# Mutations in a minibinder against head decoration protein

The target is head decoration protein.

Target sequence: MTSITETNNLGDLLKYEASSLYSREQITVAKGQNLKLGTVVGCDKDDVIKVINPTATDGTQTAIGVITSDVNATENTKAVIITRIAMLADHAVVWPGNITEEQKAAAIKQLEGRGIIIRKGV

Starting binder sequence: SEDDVREYAMVAFLQRLEEFKQRFGDEKDPKKKARLLRKFGRKKVRQEIRKLRGAGVPEEDVQEIARLMRLLFREIANEDASQ

A model of the two together, with the target as the first chain:
Amino acid sequence: MTSITETNNLGDLLKYEASSLYSREQITVAKGQNLKLGTVVGCDKDDVIKVINPTATDGTQTAIGVITSDVNATENTKAVIITRIAMLADHAVVWPGNITEEQKAAAIKQLEGRGIIIRKGV
Amino acid sequence: SEDDVREYAMVAFLQRLEEFKQRFGDEKDPKKKARLLRKFGRKKVRQEIRKLRGAGVPEEDVQEIARLMRLLFREIANEDASQ
Repeated sequence: MTSITETNNLGDLLKYEASSLYSREQITVAKGQNLKLGTVVGCDKDDVIKVINPTATDGTQTAIGVITSDVNATENTKAVIITRIAMLADHAVVWPGNITEEQKAAAIKQLEGRGIIIRKGV
Repeated sequence: SEDDVREYAMVAFLQRLEEFKQRFGDEKDPKKKARLLRKFGRKKVRQEIRKLRGAGVPEEDVQEIARLMRLLFREIANEDASQ
């Protein structure tokens, strides 16, 4: 059986941004991470990013942005995140499967503090 | 709706930011540019509040738009100052 996966694109996620210079940063995705476009990420003390982990204590519990591409990090891999002043489509934002609504709300507030506003669906 | 209010705020902010860039884009001192942007932002938020109230927009929507615009101006001004 062959699985066909349609790739998300940035236009489905990113509705508005101040400019790519202000809104985006290149940062290192930690080895072992398999991130889809739109995944909410946090940054550990070594300036590498991982999927948000709300119960962590290494820094990755705090949302700092979302990844703009699919990344399969078989080694530490450079990627681009949206980290400031942007509006994102809620349906294209990717959360960990085990995140609670309280944890998601906290992360959304963290992103809002960076000027990243998620447009919520009905 | 909440989505409409949030989108309005972002679009209004981006339009005013483009105006700022046209008026003050030649300023090279990041700290002076950030101060100019903060002052510009305060003025534009006040103007937007008056416009929205004049149009009969419910007060909770006016206040949320203003809150978001202030947040966005603060964030972009802080980023400019760190250059």

All structures and binding effects described here are computed predictions, and none has been measured.

## Trial 1: L14F

The binder mutation L14F comes out behind the starting design in the prediction. L14, on helix 1, rests against target Y16, whereas the phenylalanine variant cannot be placed reliably. A rigid ring may fit here less well than leucine. The starting design remains the running best.

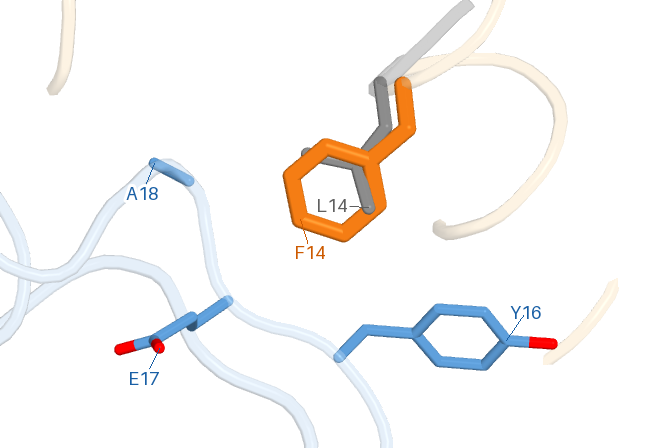
L14F near target Y16, E17 and A18, with the old side chain in gray, the new one in orange and target residues in blue. Here and below, any dashes link polar atoms that lie close in one sampled model; the text counts only contacts that most of the models share.

## Trial 2: L72T+E75H

Predicted binding is reduced by L72T+E75H, and the pair is dropped. On helix 3, L72 lies against target I85, G115 and I117, and E75 against target I85 and R114. Threonine offers this patch less nonpolar surface, but the variant's binding mode is uncertain and neither mutation can be blamed alone.

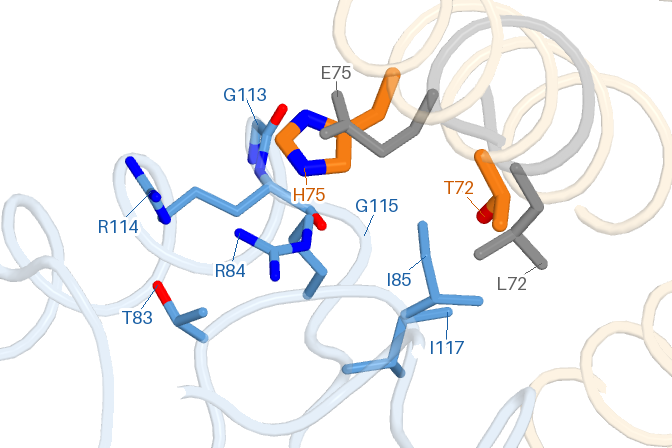
L72T+E75H with target I85, R114, G115 and I117.

## Trial 3: L68K+E75K

L68K+E75K is predicted to be very damaging and is discarded. Binder L68 only grazes target E112 and I117, while E75 meets target I85 and R114. The variant has no dependable bound structure. Lysine at 75 could be repelled by the target's arginines, and lysine at 68 may be costly beside nonpolar surface.

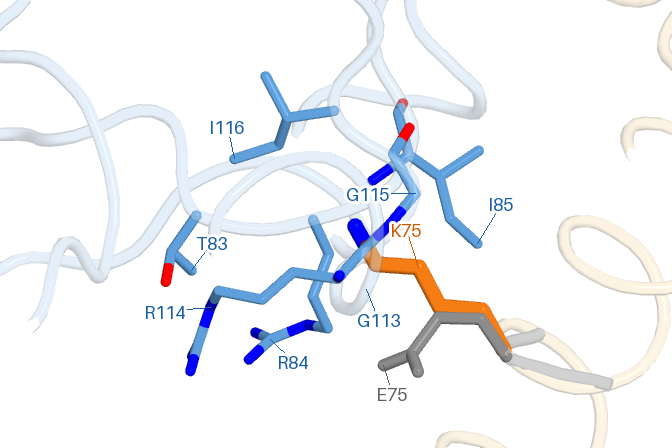
E75K, laid onto the earlier design's pose, with target R84, I85 and R114.

## Trial 4: E75V

E75V comes out far ahead in the prediction and becomes the running best. Valine keeps glutamate's contacts with target I85 and R114 and adds target R84. A compact nonpolar group probably suits the isoleucine and the hydrocarbon stems of the arginines, without the cost of stripping water from a charge. The gain comes even though binder L72 loses target I117 and binder E79 now sits near the like charge of target E25.

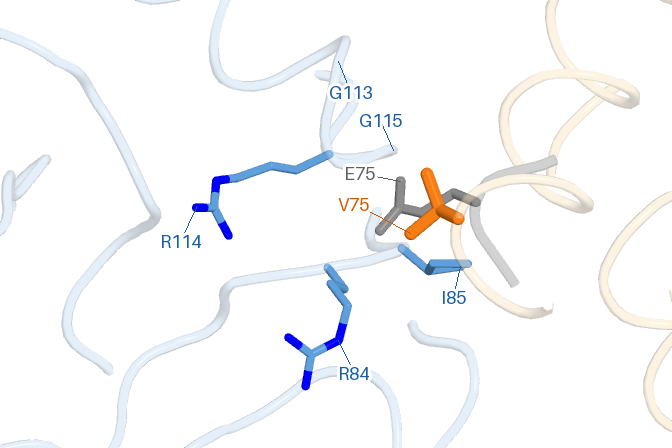
E75V with target R84, I85 and R114.

## Trial 5: L68K+L72I

With L68K+L72I, predicted binding is sharply reduced, so both leucines stay. In the running best, L68 skims target E112 and I117, and L72 covers target I85 and G115; the variant's contacts are uncertain. Both variants containing L68K fare very poorly, which casts suspicion on the lysine without isolating it.

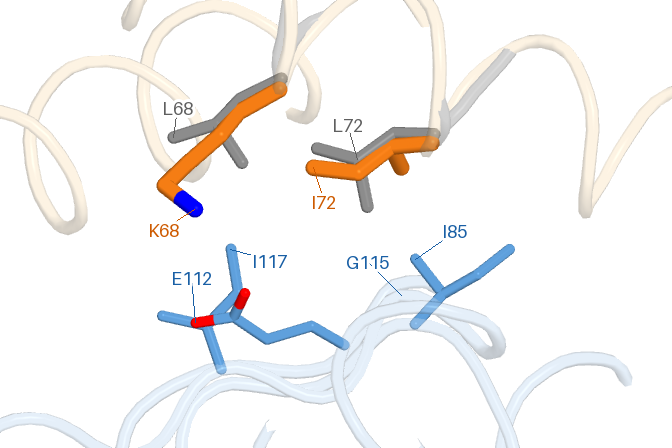
L68K+L72I with target I85, E112, G115 and I117.

## Trial 6: I76Y

I76Y is predicted to be tolerated, but brings no advantage and is not kept. Tyrosine touches target Y22 and I85, as isoleucine does. Binder V75 loses target R84, and binder D80 its hydrogen bond to target Y22. These losses may be offset as binder E79 escapes the negative charge of target E25.

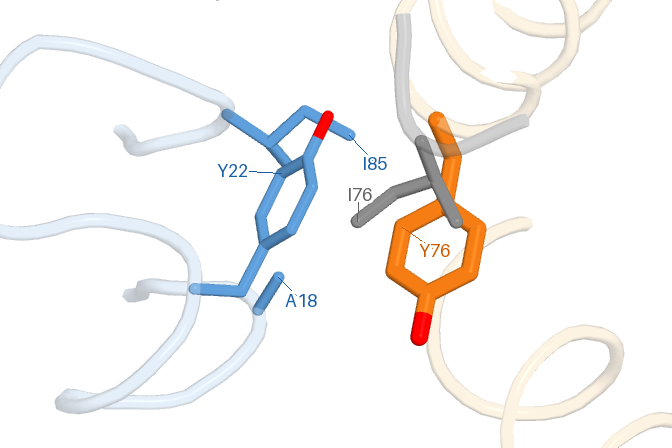
I76Y with target A18, Y22 and I85.

## Trial 7: R6M+L72Y

R6M+L72Y is predicted to destabilize the complex and is set aside. Methionine retains target I117 and reaches target R119, but cannot form arginine's salt bridge to target E112. Tyrosine at 72 meets target I85 and G115, like leucine. Binder D3 trades a hydrogen bond to the backbone of target K120 for a salt bridge to target R119, and binder E7 loses target M87. Either mutation could be responsible.

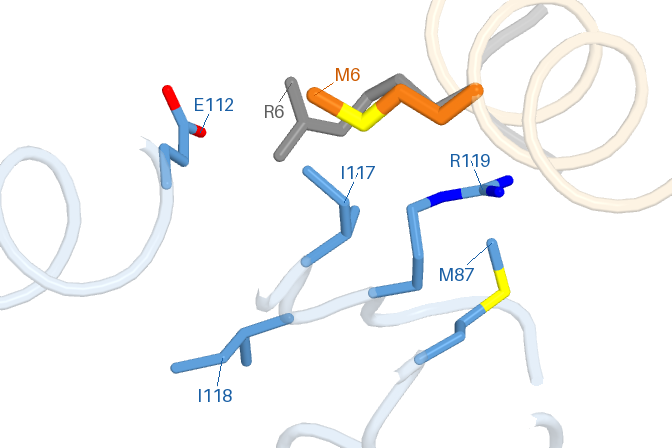
R6M with target E112, I117 and R119.

## Trial 8: L71S

L71S falls far behind the running best in the prediction. Leucine lies across target E112 and G113, whereas serine hardly reaches E112. The short polar side chain probably leaves uncovered a surface that leucine shields from water. L71 is retained.

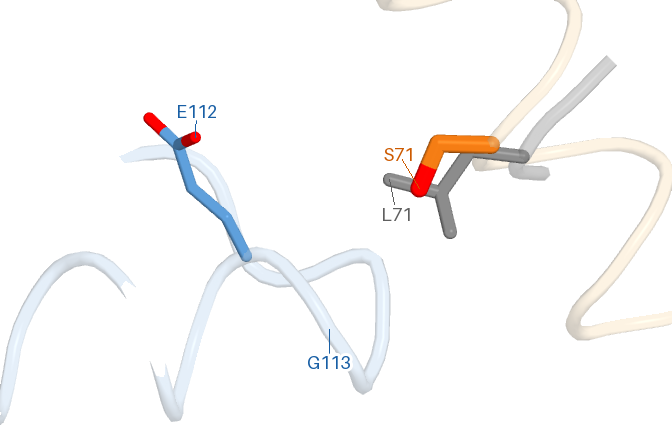
L71S with target E112 and G113.

## Trial 9: L68F

Predicted binding is essentially unchanged by L68F, and leucine stays. The ring settles against target I117, which leucine only brushes, and binder D4 gains a salt bridge to target R119. There appears to be room for a larger nonpolar group, but added contact need not mean added stability.

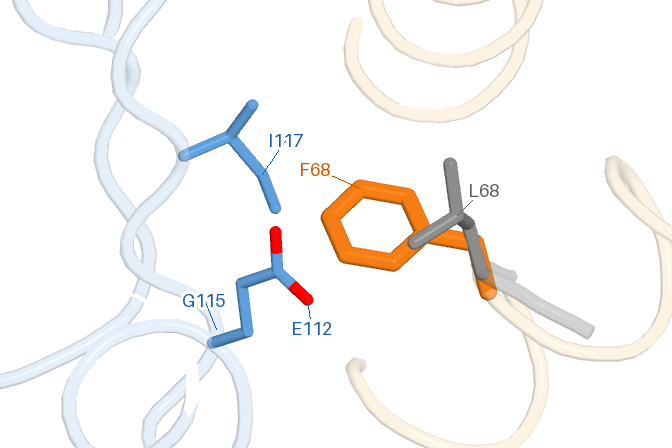
L68F with target E112, G115 and I117.

## Trial 10: D80I

D80I is predicted to be highly advantageous and joins E75V in the running best. Aspartate both touches target Y22 and hydrogen-bonds to it; isoleucine keeps only the packing. Covering the aromatic ring with hydrocarbon is probably worth more than a hydrogen bond for which water competes.

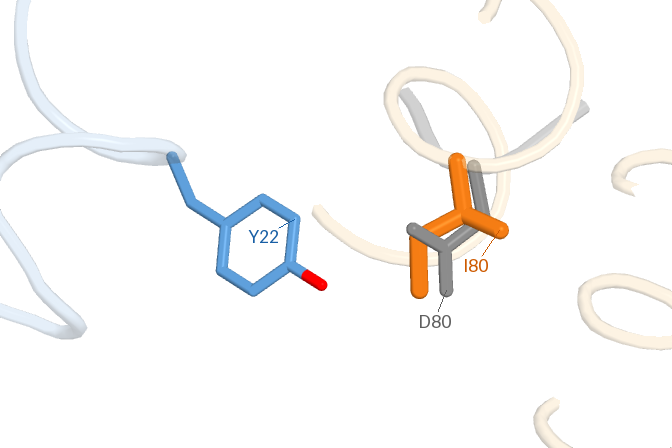
D80I with target Y22.

## Trial 11: E79Q

E79Q comes out behind in the prediction and is not adopted. Glutamine removes the like-charge pairing with target E25 and still lies against target R84, but the salt bridge to R84 becomes a hydrogen bond. The lost attraction seems to outweigh the relieved repulsion, even with a new contact between binder L14 and target E17.

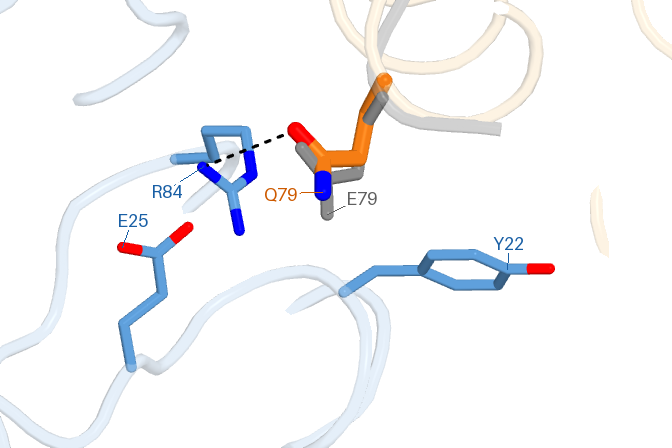
E79Q with target Y22, E25 and R84.

## Trial 12: R6K

R6K leaves predicted binding about the same, so arginine remains. Both side chains run along target I117. Lysine gives up the salt bridge to target E112 and hydrogen-bonds to the backbone of target I118, apparently an even exchange.

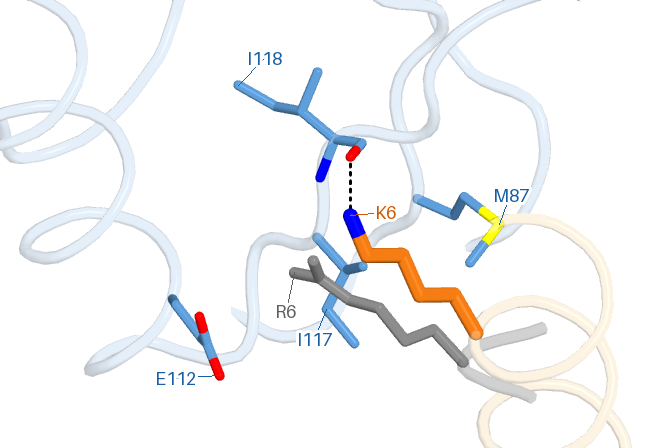
R6K with target E112, I117 and I118.

## Trial 13: M10E

M10E is predicted to destabilize the complex severely and is rejected. Methionine nestles among target Y16, A86 and M87, and the glutamate variant finds no reliable placement. The likely cause is the cost of burying a carboxylate in largely nonpolar surroundings.

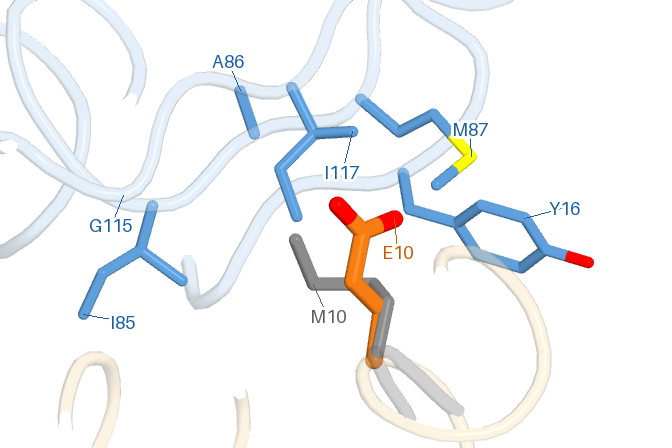
M10E, laid onto the earlier design's pose, with target Y16, A86 and M87.

## Trial 14: K21E+L72F

Predicted binding is improved by K21E+L72F, and both mutations enter the running best. Binder K21 scarcely meets target A18, S19 and Y22, whereas glutamate rests on Y22 and hydrogen-bonds to it. Phenylalanine at 72 keeps target I85 and G115 and extends to I117.

Binder L14 gains target E17, and binder L17 gains target Y22. Target E112 loses its salt bridge to binder R67 and its contact with binder L71, but is also relieved of the nearby charge of binder E64. Either mutation, or both, may supply the benefit.

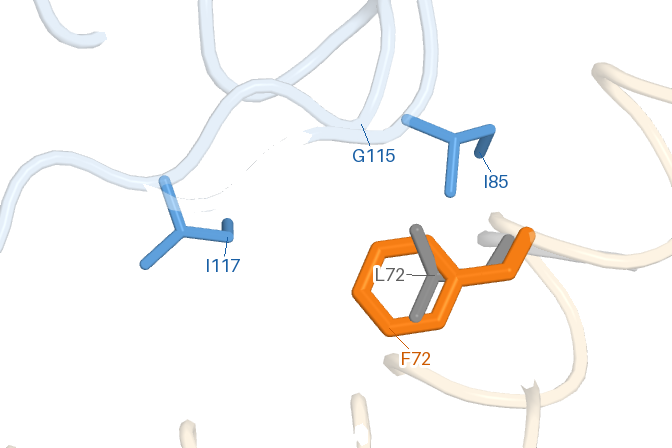
L72F with target I85, G115 and I117.

## Trial 15: E21L+V75Q

E21L+V75Q comes out far behind in the prediction and is dropped. Leucine at binder position 21 loses the hydrogen bond and most of the contact with target Y22, and binder L17 also leaves that ring. Glutamine at 75 keeps target I85 and R114 and bonds to the backbone of target G113, but lets go of R84. The damage could arise at either site.

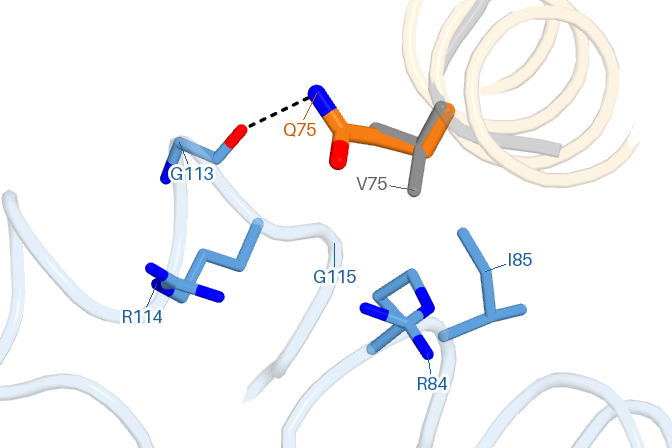
V75Q with target R84, I85, G113 and R114.

## Trial 16: V75Y

V75Y is predicted to be strongly damaging, and valine stays. Tyrosine touches target R84, G113 and R114 but misses I85, suggesting that the ring is too large to sit where valine does. Binder D3 loses its hydrogen bond to the backbone of target G121, and new polar links from binder D3 and D4 to target R119 do not compensate.

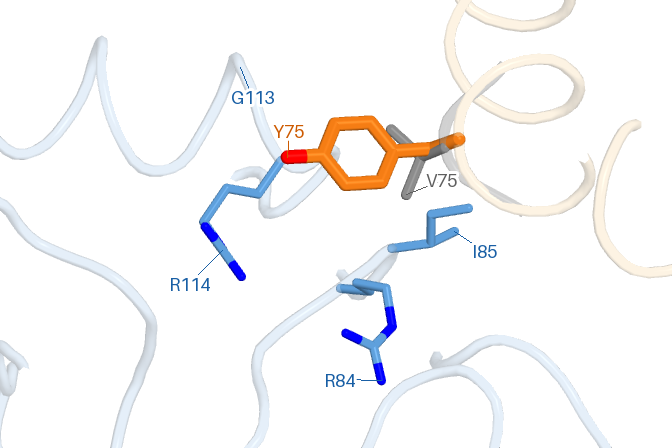
V75Y with target R84, I85, G113 and R114.

## Trial 17: F24Y+E79F

F24Y+E79F is predicted to stabilize the complex and becomes the running best. Phenylalanine at 79 forfeits the salt bridge to target R84 but still lies against it, adds target Y22 and removes the like charge near target E25. Unlike glutamine, it may repay the lost attraction with aromatic packing. Binder L71 also gains contact with target G113. Neither residue at binder position 24 touches the target steadily, though an indirect contribution cannot be excluded.

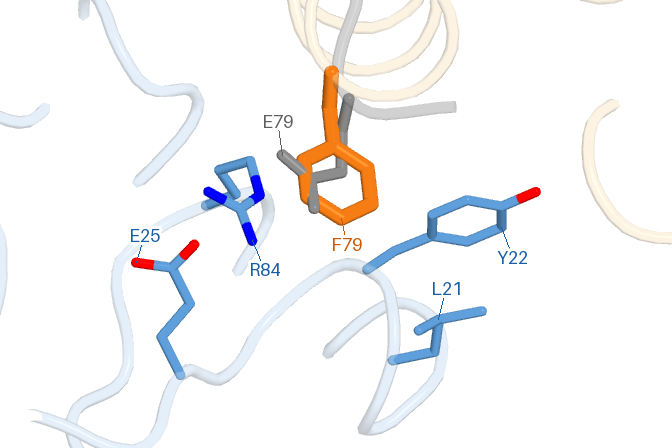
E79F with target Y22, E25 and R84.

## Trial 18: L71F+V75A

With L71F+V75A, predicted binding is reduced, and the running best stands. Leucine at 71 covers target E112 and G113, while phenylalanine shifts to G113, R114 and G115. Alanine at 75 loses target R84 and R114 and hardly reaches I85, and binder D3 loses its bond to target G121. Alanine is plausibly too small, but its effect is not isolated.

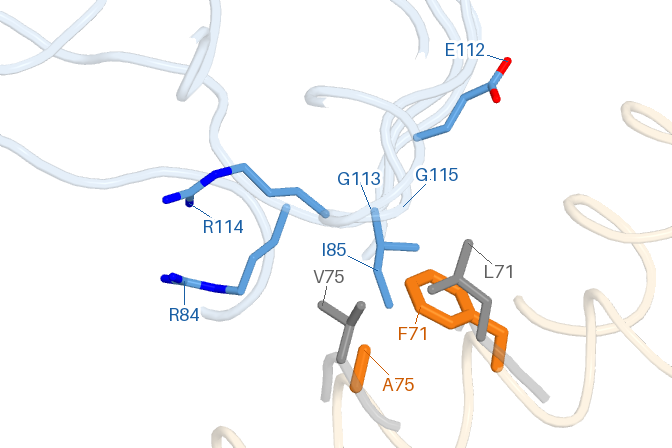
L71F+V75A with target R84, I85, E112, G113, R114 and G115.

## Trial 19: L14Y+I80T

L14Y+I80T greatly reduces predicted binding and is not kept. Binder L14 spans target Y16, E17 and A18, whereas tyrosine retains only A18. Threonine at 80 nearly loses the contact that isoleucine makes with target Y22. Both mutations give up packing, and both may contribute.

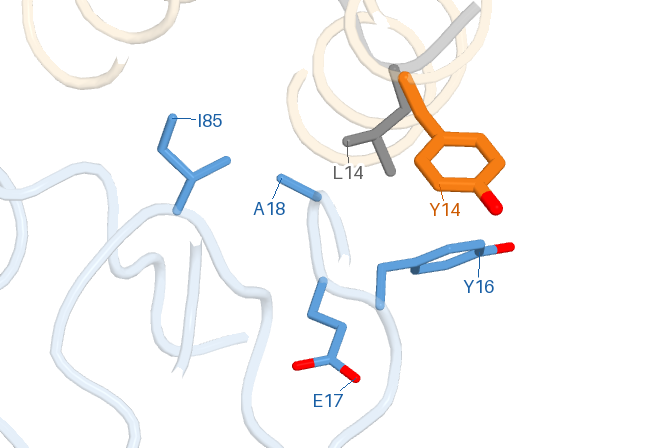
L14Y with target Y16, E17 and A18.

## The resulting design

The overall best carries K21E+F24Y+L72F+E75V+E79F+D80I. It comes out far ahead of the starting design in the prediction, with a confidently modelled interface.

Final binder sequence: SEDDVREYAMVAFLQRLEEFEQRYGDEKDPKKKARLLRKFGRKKVRQEIRKLRGAGVPEEDVQEIARLMRLFFRVIANFIASQ

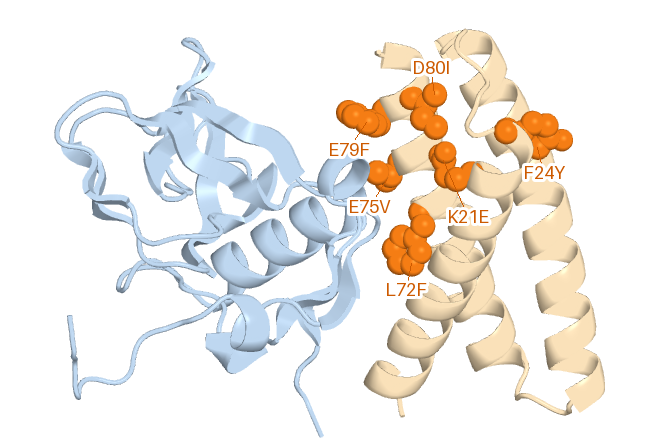
The whole final complex, with the target in pale blue, the binder in pale orange and side chains that differ from the start as orange spheres.

## What this target wants from a binder

The predictions favor nonpolar coverage of target Y22, I85 and their neighbors by helix 3. The clearest gains come from replacing acids with valine at binder position 75 and isoleucine at 80. Leucine suits 71, and 76 accepts isoleucine or tyrosine. Phenylalanines at 72 and 79 belong to favorable pairs, although neither is tested alone.

On helix 1, the predictions favor methionine at 10 and leucine at 14, both against target Y16. Glutamate at 21, also tested only in a pair, hydrogen-bonds to target Y22. Arginine or lysine serves at 6, and binder D3 and E7 supply further polar contacts whose importance is untested.

The predictions disfavor an acid at binder position 10, aromatic rings at 14, serine at 71, tyrosine at 75 and glutamine in place of glutamate at 79. Paired mutations also argue, less firmly, against lysine at 68, threonine at 80, and very small or polar side chains at 75.